An exposed strand edge poses a particular chemical problem: its backbone offers hydrogen bonds to any well-aligned partner, but the side chains around it must also be accommodated. On this target, an antibiotic biosynthesis monooxygenase from Paracoccaceae, such a strand lay beside a helix, and together they presented a nanobody with a mixture of hydrophobic, acidic and basic groups. All structures and outcomes described here were computed, not measured.

Target sequence: MRTVTLSGFLIARSLEEADRIAALLPAHAASTRAEPGCLSFEVWRSQADPVRFAVREVFADRAAFDRHQEALAASPWGRATSGVPRDYRITEGLAPAVLRGPVRPRERE

Starting nanobody: DVQLVESGGGLVQPGGSLRLSCAASGFTIDDYVMSWFRQAPGKEREFIGAIIWRGDSKYYAVSEKGRFTISRDNSKNTLYLQMNSLRPEDTAVYYCAAKKGLIGFISSDSYDYWGQGTLVTVSS

Residues are numbered sequentially along each chain, without an antibody numbering scheme. In the starting model, binder K58, Y60 and V62 paired backbone to backbone with target R86, Y88 and I90, while the binder's CDR3 loop met the helix around target R62 to E70. Each variant was built on the working design, meaning the best so far, and compared with it.

## Positions 57 and 58

The binder with S to T at position 57 and K to R at position 58 was predicted to grip the target about as tightly as before. In CDR2, T57 lost serine's hydrogen bonds to the backbone of target V84 and R86 but rested against R86 and Y88. Binder R58 kept the backbone pairing and added a salt bridge to target D87, while binder I106 lost contact with target F65. Gains and losses may have cancelled, and neither replacement was kept.

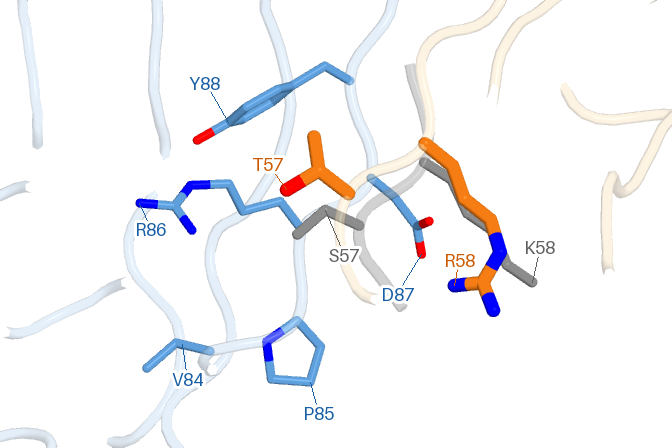
S to T at position 57 and K to R at position 58, with old side chains gray, new ones orange and target V84 through Y88 blue. Each close-up shows one of several predicted models, with close polar atoms joined by dashes; only those that persist from model to model count as bonds in the text.

## Position 103

Replacing I with K at position 103 improved predicted binding. This CDR3 isoleucine had leaned on target E70. Lysine kept that contact, formed a salt bridge with E70 and also reached target D66. A positive charge plausibly suited this acidic face of the helix, and K103 entered the working design.

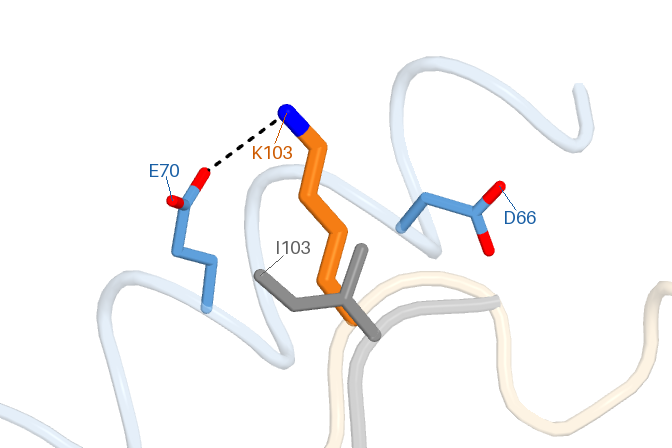
I to K at position 103, beside target D66 and E70.

## Position 59

Against the working design, Y to E at position 59 lost heavily on predicted affinity. The CDR2 tyrosine had covered target L6, Y88 and I90, and the variant could not be placed reliably on the target. Glutamate probably served this hydrophobic patch poorly, since it offers less nonpolar surface and its charge is costly to bury.

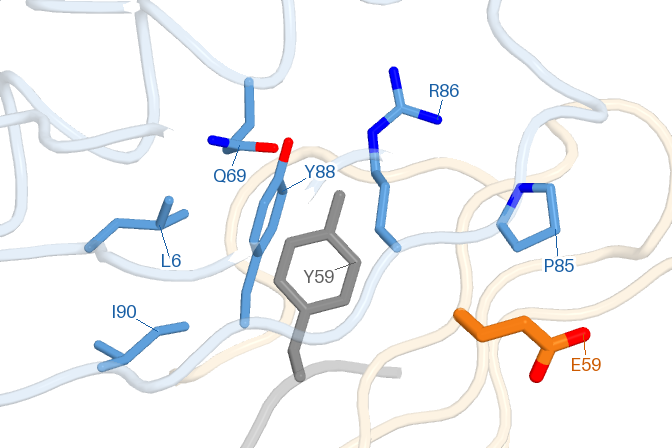
Y to E at position 59, laid onto the earlier pose near target L6, Y88 and I90.

## Position 106

With I to G at position 106, the modelled grip was far weaker. In the working design, this CDR3 isoleucine nestled among target R62, F65 and I90. Glycine gave no trustworthy bound structure, probably because it had no side chain to fill that space.

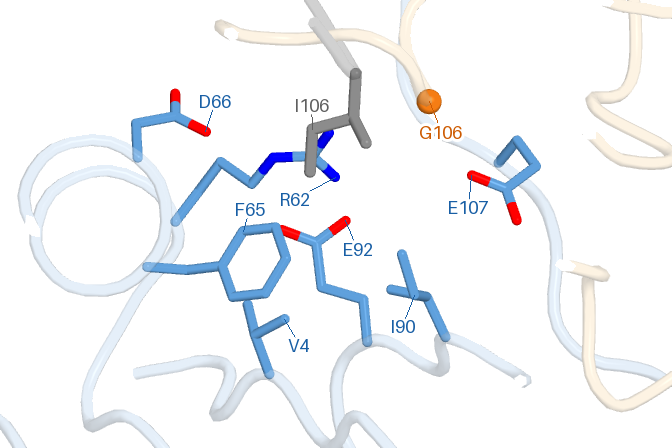
I to G at position 106, among target R62, F65 and I90.

## Position 102

Changing L to D at position 102 brought a steep decline in predicted binding. The CDR3 leucine had touched target Q69, and the variant's placement was uncertain. That modest contact hardly explained so large an effect, although aspartate might have disturbed the loop or been repelled by the helix's acidic residues.

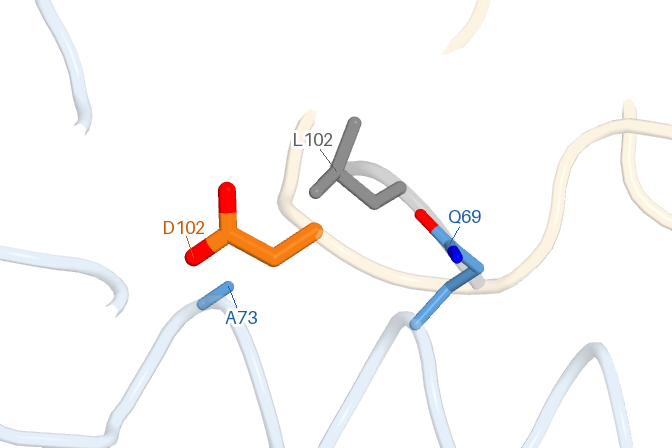
L to D at position 102, near target Q69 and A73.

## Positions 57 and 106

The variant combining S to N at position 57 with I to G at position 106 fell far behind on computed affinity. Serine had bonded to the backbone of target V84 and touched R86, while isoleucine had contacted target R62, F65 and I90. No dependable complex emerged. Because the glycine had been very damaging alone, the result said little about asparagine.

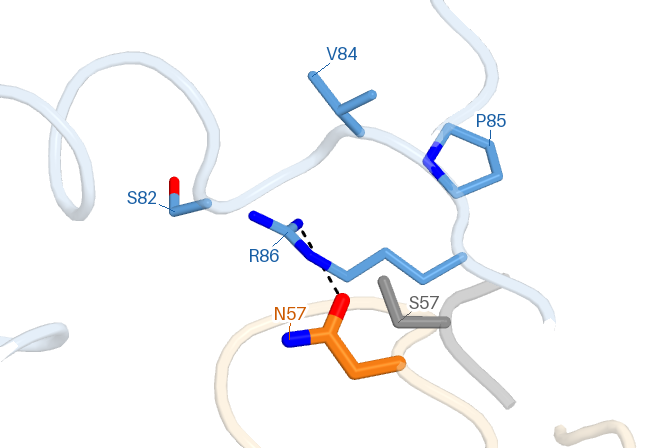
S to N at position 57, near target V84, P85 and R86.

## Positions 103 and 106

With K to I at position 103 and I to L at position 106, the binder was expected to hold the target more tightly. Restoring I103 gave up the salt bridge to target E70 and the contact with D66, and binder L102 and F105 drew away from target Q69. However, L106 retained the packing against target R62, F65 and I90 and added a hydrogen bond from its backbone to R62.

This became the working design. It differed from the starting nanobody only by L106, which suggested that leucine seated the loop better.

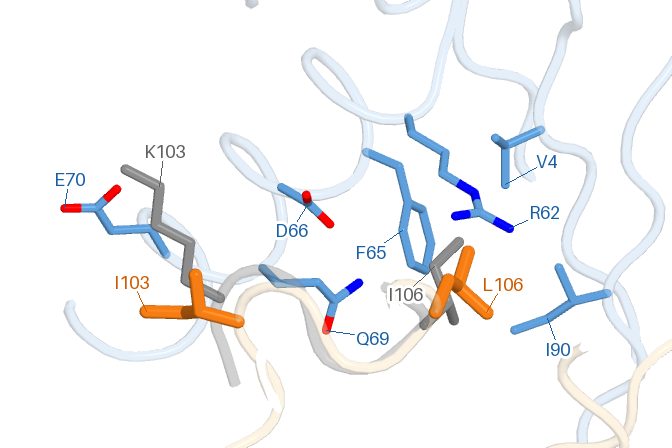
K to I at position 103 and I to L at position 106, with target R62, F65, E70 and I90.

## Positions 106 and 107

Two replacements, L to D at position 106 and S to Q at position 107, sharply reduced predicted binding. Both original residues had hydrogen-bonded to target R62, and leucine had also covered target F65 and I90. The variant had no reliable bound arrangement. Putting a charge on hydrophobic surface was a likely cause, but the two effects could not be separated here.

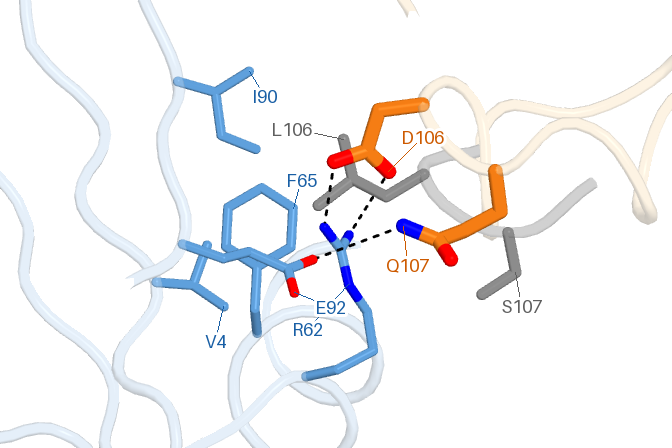
L to D at position 106 and S to Q at position 107, near target R62, F65 and I90.

## Positions 55 and 56

The variant with G to S at position 55 and D to N at position 56 won on predicted affinity. In CDR2, glycine had only grazed target G83 and P85, whereas serine settled against G83. Asparagine, like aspartate before it, scarcely reached target R86, and binder L102 regained contact with target Q69. Either the closer packing or the removal of a negative charge could have helped. Both replacements were carried forward.

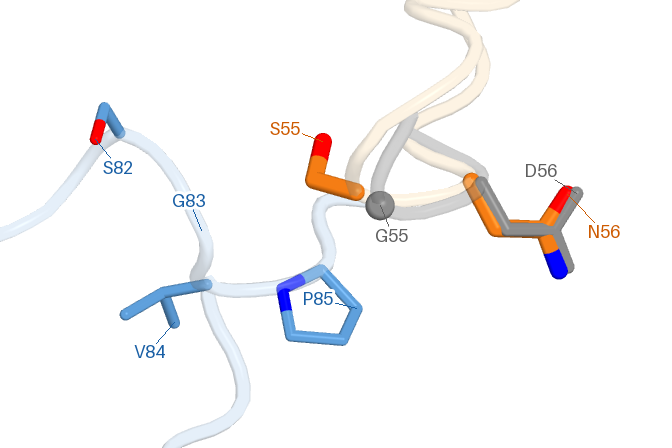
G to S at position 55 and D to N at position 56, beside target S82 through P85.

## Position 58

The binder carrying K to E at position 58 was predicted to grip far less tightly. Lysine had paired with target R86 and Y88 through its backbone, which glutamate could in principle also do, yet the variant found no convincing placement. Repulsion from nearby target D87 was a reasonable inference, consistent with the earlier tolerance of arginine here.

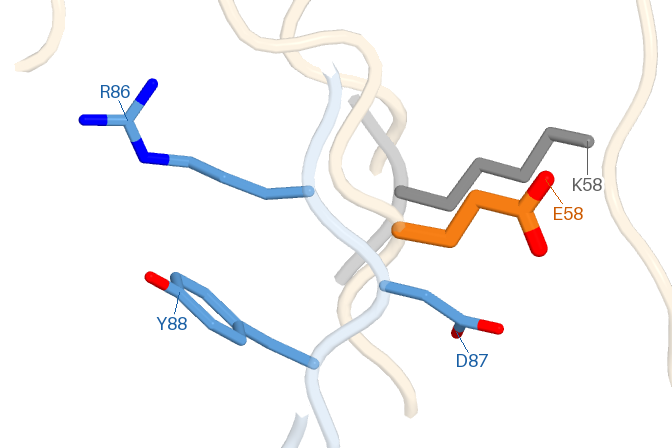
K to E at position 58, laid onto the earlier pose beside target R86, D87 and Y88.

## Glycine at position 106

Replacing L with G at position 106 caused a large drop in computed binding. Leucine had lain against target R62, F65 and I90, and without it the complex could not be modelled with confidence. As with the removal of isoleucine, this pointed to a need for hydrophobic bulk.

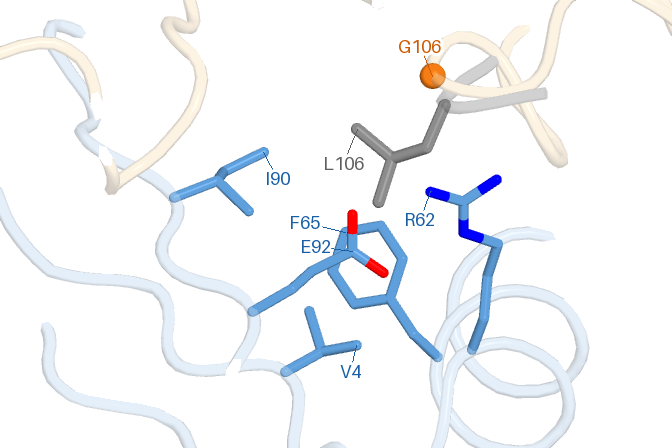
L to G at position 106, laid onto the earlier pose among target R62, F65 and I90.

## Isoleucine at position 106

Against the working design, L to I at position 106 lost on predicted affinity. Isoleucine still touched target R62 and F65 and reached V4 and E92, but it gave up the contact with I90 and the backbone hydrogen bond to R62. The two side chains are isomers, so shape probably mattered: isoleucine branches closer to the backbone and constrains it differently.

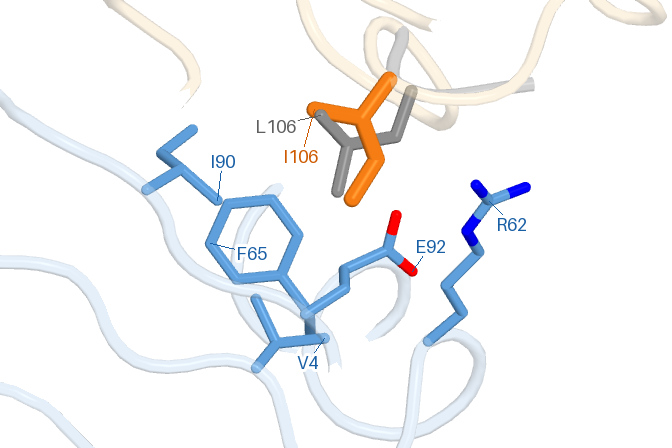
L to I at position 106, with target V4, R62, F65, I90 and E92.

## Position 57

With S to E at position 57, the predicted hold on the target was much weaker. Serine's hydroxyl had bonded to the backbone of target V84 and R86, and no credible complex was found for glutamate. A longer, charged side chain probably fitted badly so close to the target backbone and to acidic D87.

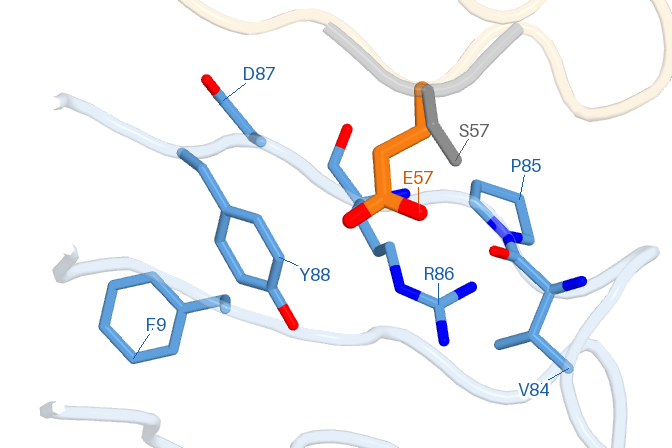
S to E at position 57, laid onto the earlier pose near target V84, R86 and D87.

## Lysine at position 104

A change from G to K at position 104 improved modelled binding. In CDR3, glycine's backbone hydrogen bond to target D66 gave way to lysine packing against that residue, while binder L102 and I103 lost contact with target Q69. Added surface and general attraction to the acidic patch may have outweighed those losses, though no salt bridge appeared. K104 joined the working design.

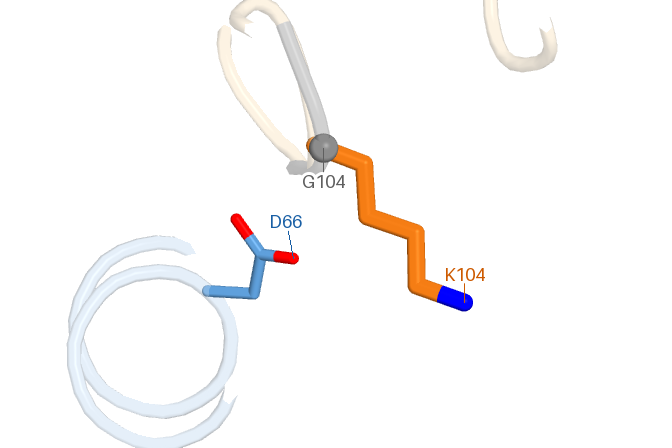
G to K at position 104, beside target D66.

## Arginine at position 104

The variant with K to R at position 104 tied on predicted affinity. Arginine lay against target D66 as lysine had, suggesting that either long, positive side chain could serve. Lysine stayed.

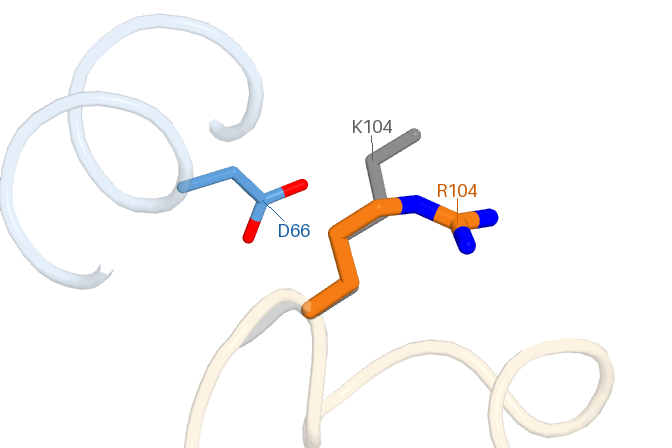
K to R at position 104, beside target D66.

## Tryptophan at position 106

The binder with L to W at position 106 was expected to grip far less tightly. Tryptophan touched target V4, R62 and I90 but lost leucine's contact with F65 and its backbone hydrogen bond to R62. Binder S107 also lost its bond to target R62. The bulky ring system seemed to shift the loop out of place.

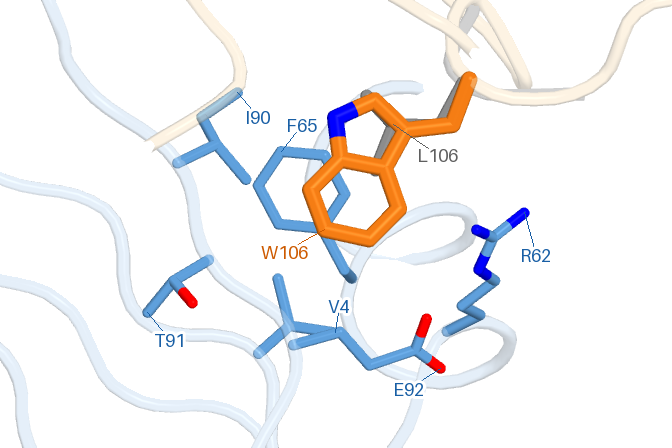
L to W at position 106, among target V4, R62, F65 and I90.

## Phenylalanine at position 106

Replacing L with F at position 106 produced a severe decline in predicted binding. Phenylalanine kept the contacts with target F65 and I90 and added packing against V4, R62 and E92, but the backbone hydrogen bond to R62 disappeared. Broader contact apparently could not make up for the fit of a larger, rigid ring.

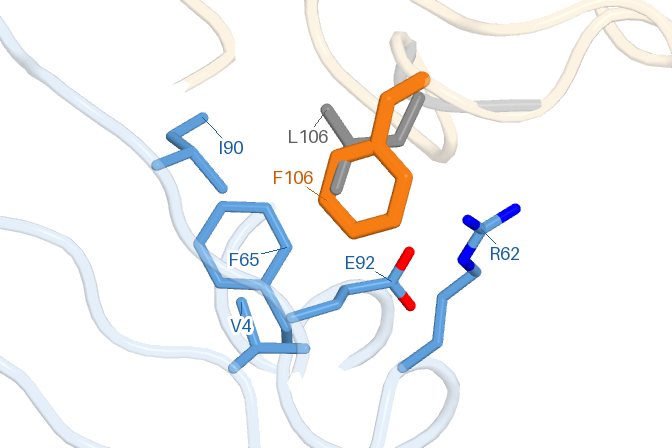
L to F at position 106, with target V4, R62, F65, I90 and E92.

## Aspartate at position 106

Against the working design, L to D at position 106 lost by a wide margin on computed affinity. Aspartate formed a salt bridge with target R62 but gave up leucine's backbone hydrogen bond and its packing against target F65 and I90. Binder Y59 also lost contact with target I90, and binder S107 lost its bond to target R62. The charge pair appeared to be a poor exchange for hydrophobic packing.

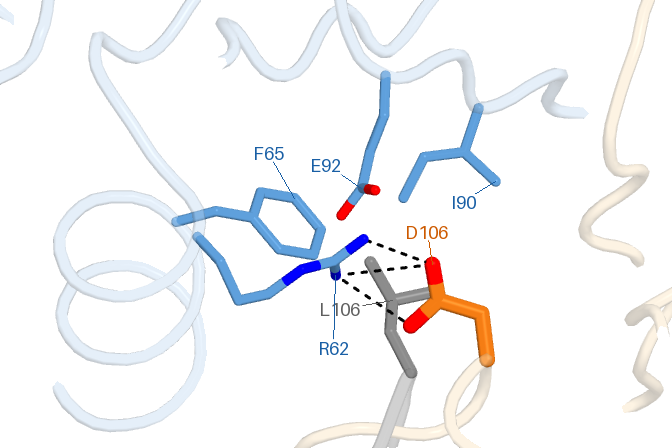
L to D at position 106, near target R62, F65, I90 and E92.

## What the predictions favored

The best design carried G to S at position 55, D to N at position 56, G to K at position 104 and I to L at position 106. Its predicted binding was far better than the starting nanobody's, and its interface was modelled with confidence.

Its sequence: DVQLVESGGGLVQPGGSLRLSCAASGFTIDDYVMSWFRQAPGKEREFIGAIIWRSNSKYYAVSEKGRFTISRDNSKNTLYLQMNSLRPEDTAVYYCAAKKGLIKFLSSDSYDYWGQGTLVTVSS

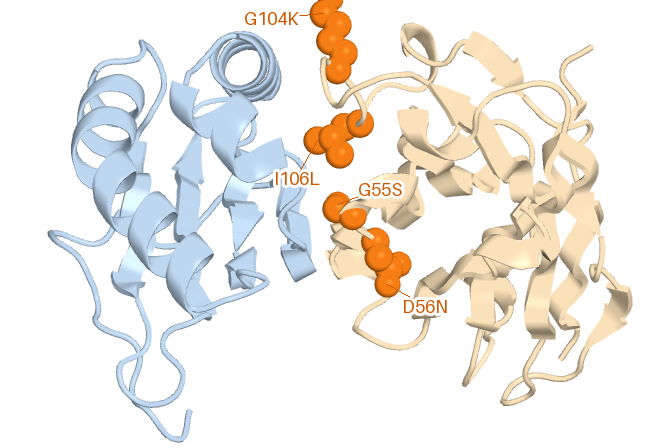
The whole complex, with the target pale blue, the binder pale orange and the side chains that differ from the start as orange spheres.

The predictions favored a binder that paired with the target strand through the backbones of positions 58, 60 and 62, and covered the adjoining hydrophobic surface with Y59, F105 and L106. Position 106 called for a medium-sized aliphatic side chain against target F65 and I90. Leucine surpassed isoleucine, while glycine, aspartate and the aromatic rings fared far worse.

Around this core, the favored binder had small polar residues at positions 55 and 57, a serine at 107 bonding to target R62, and positive side chains at 58 and 104, near target D87 and D66 respectively. The predictions argued against acidic replacements at binder positions 57, 58, 59, 102 and 106, and against trading a well-fitted hydrophobic contact for extra bulk or a salt bridge.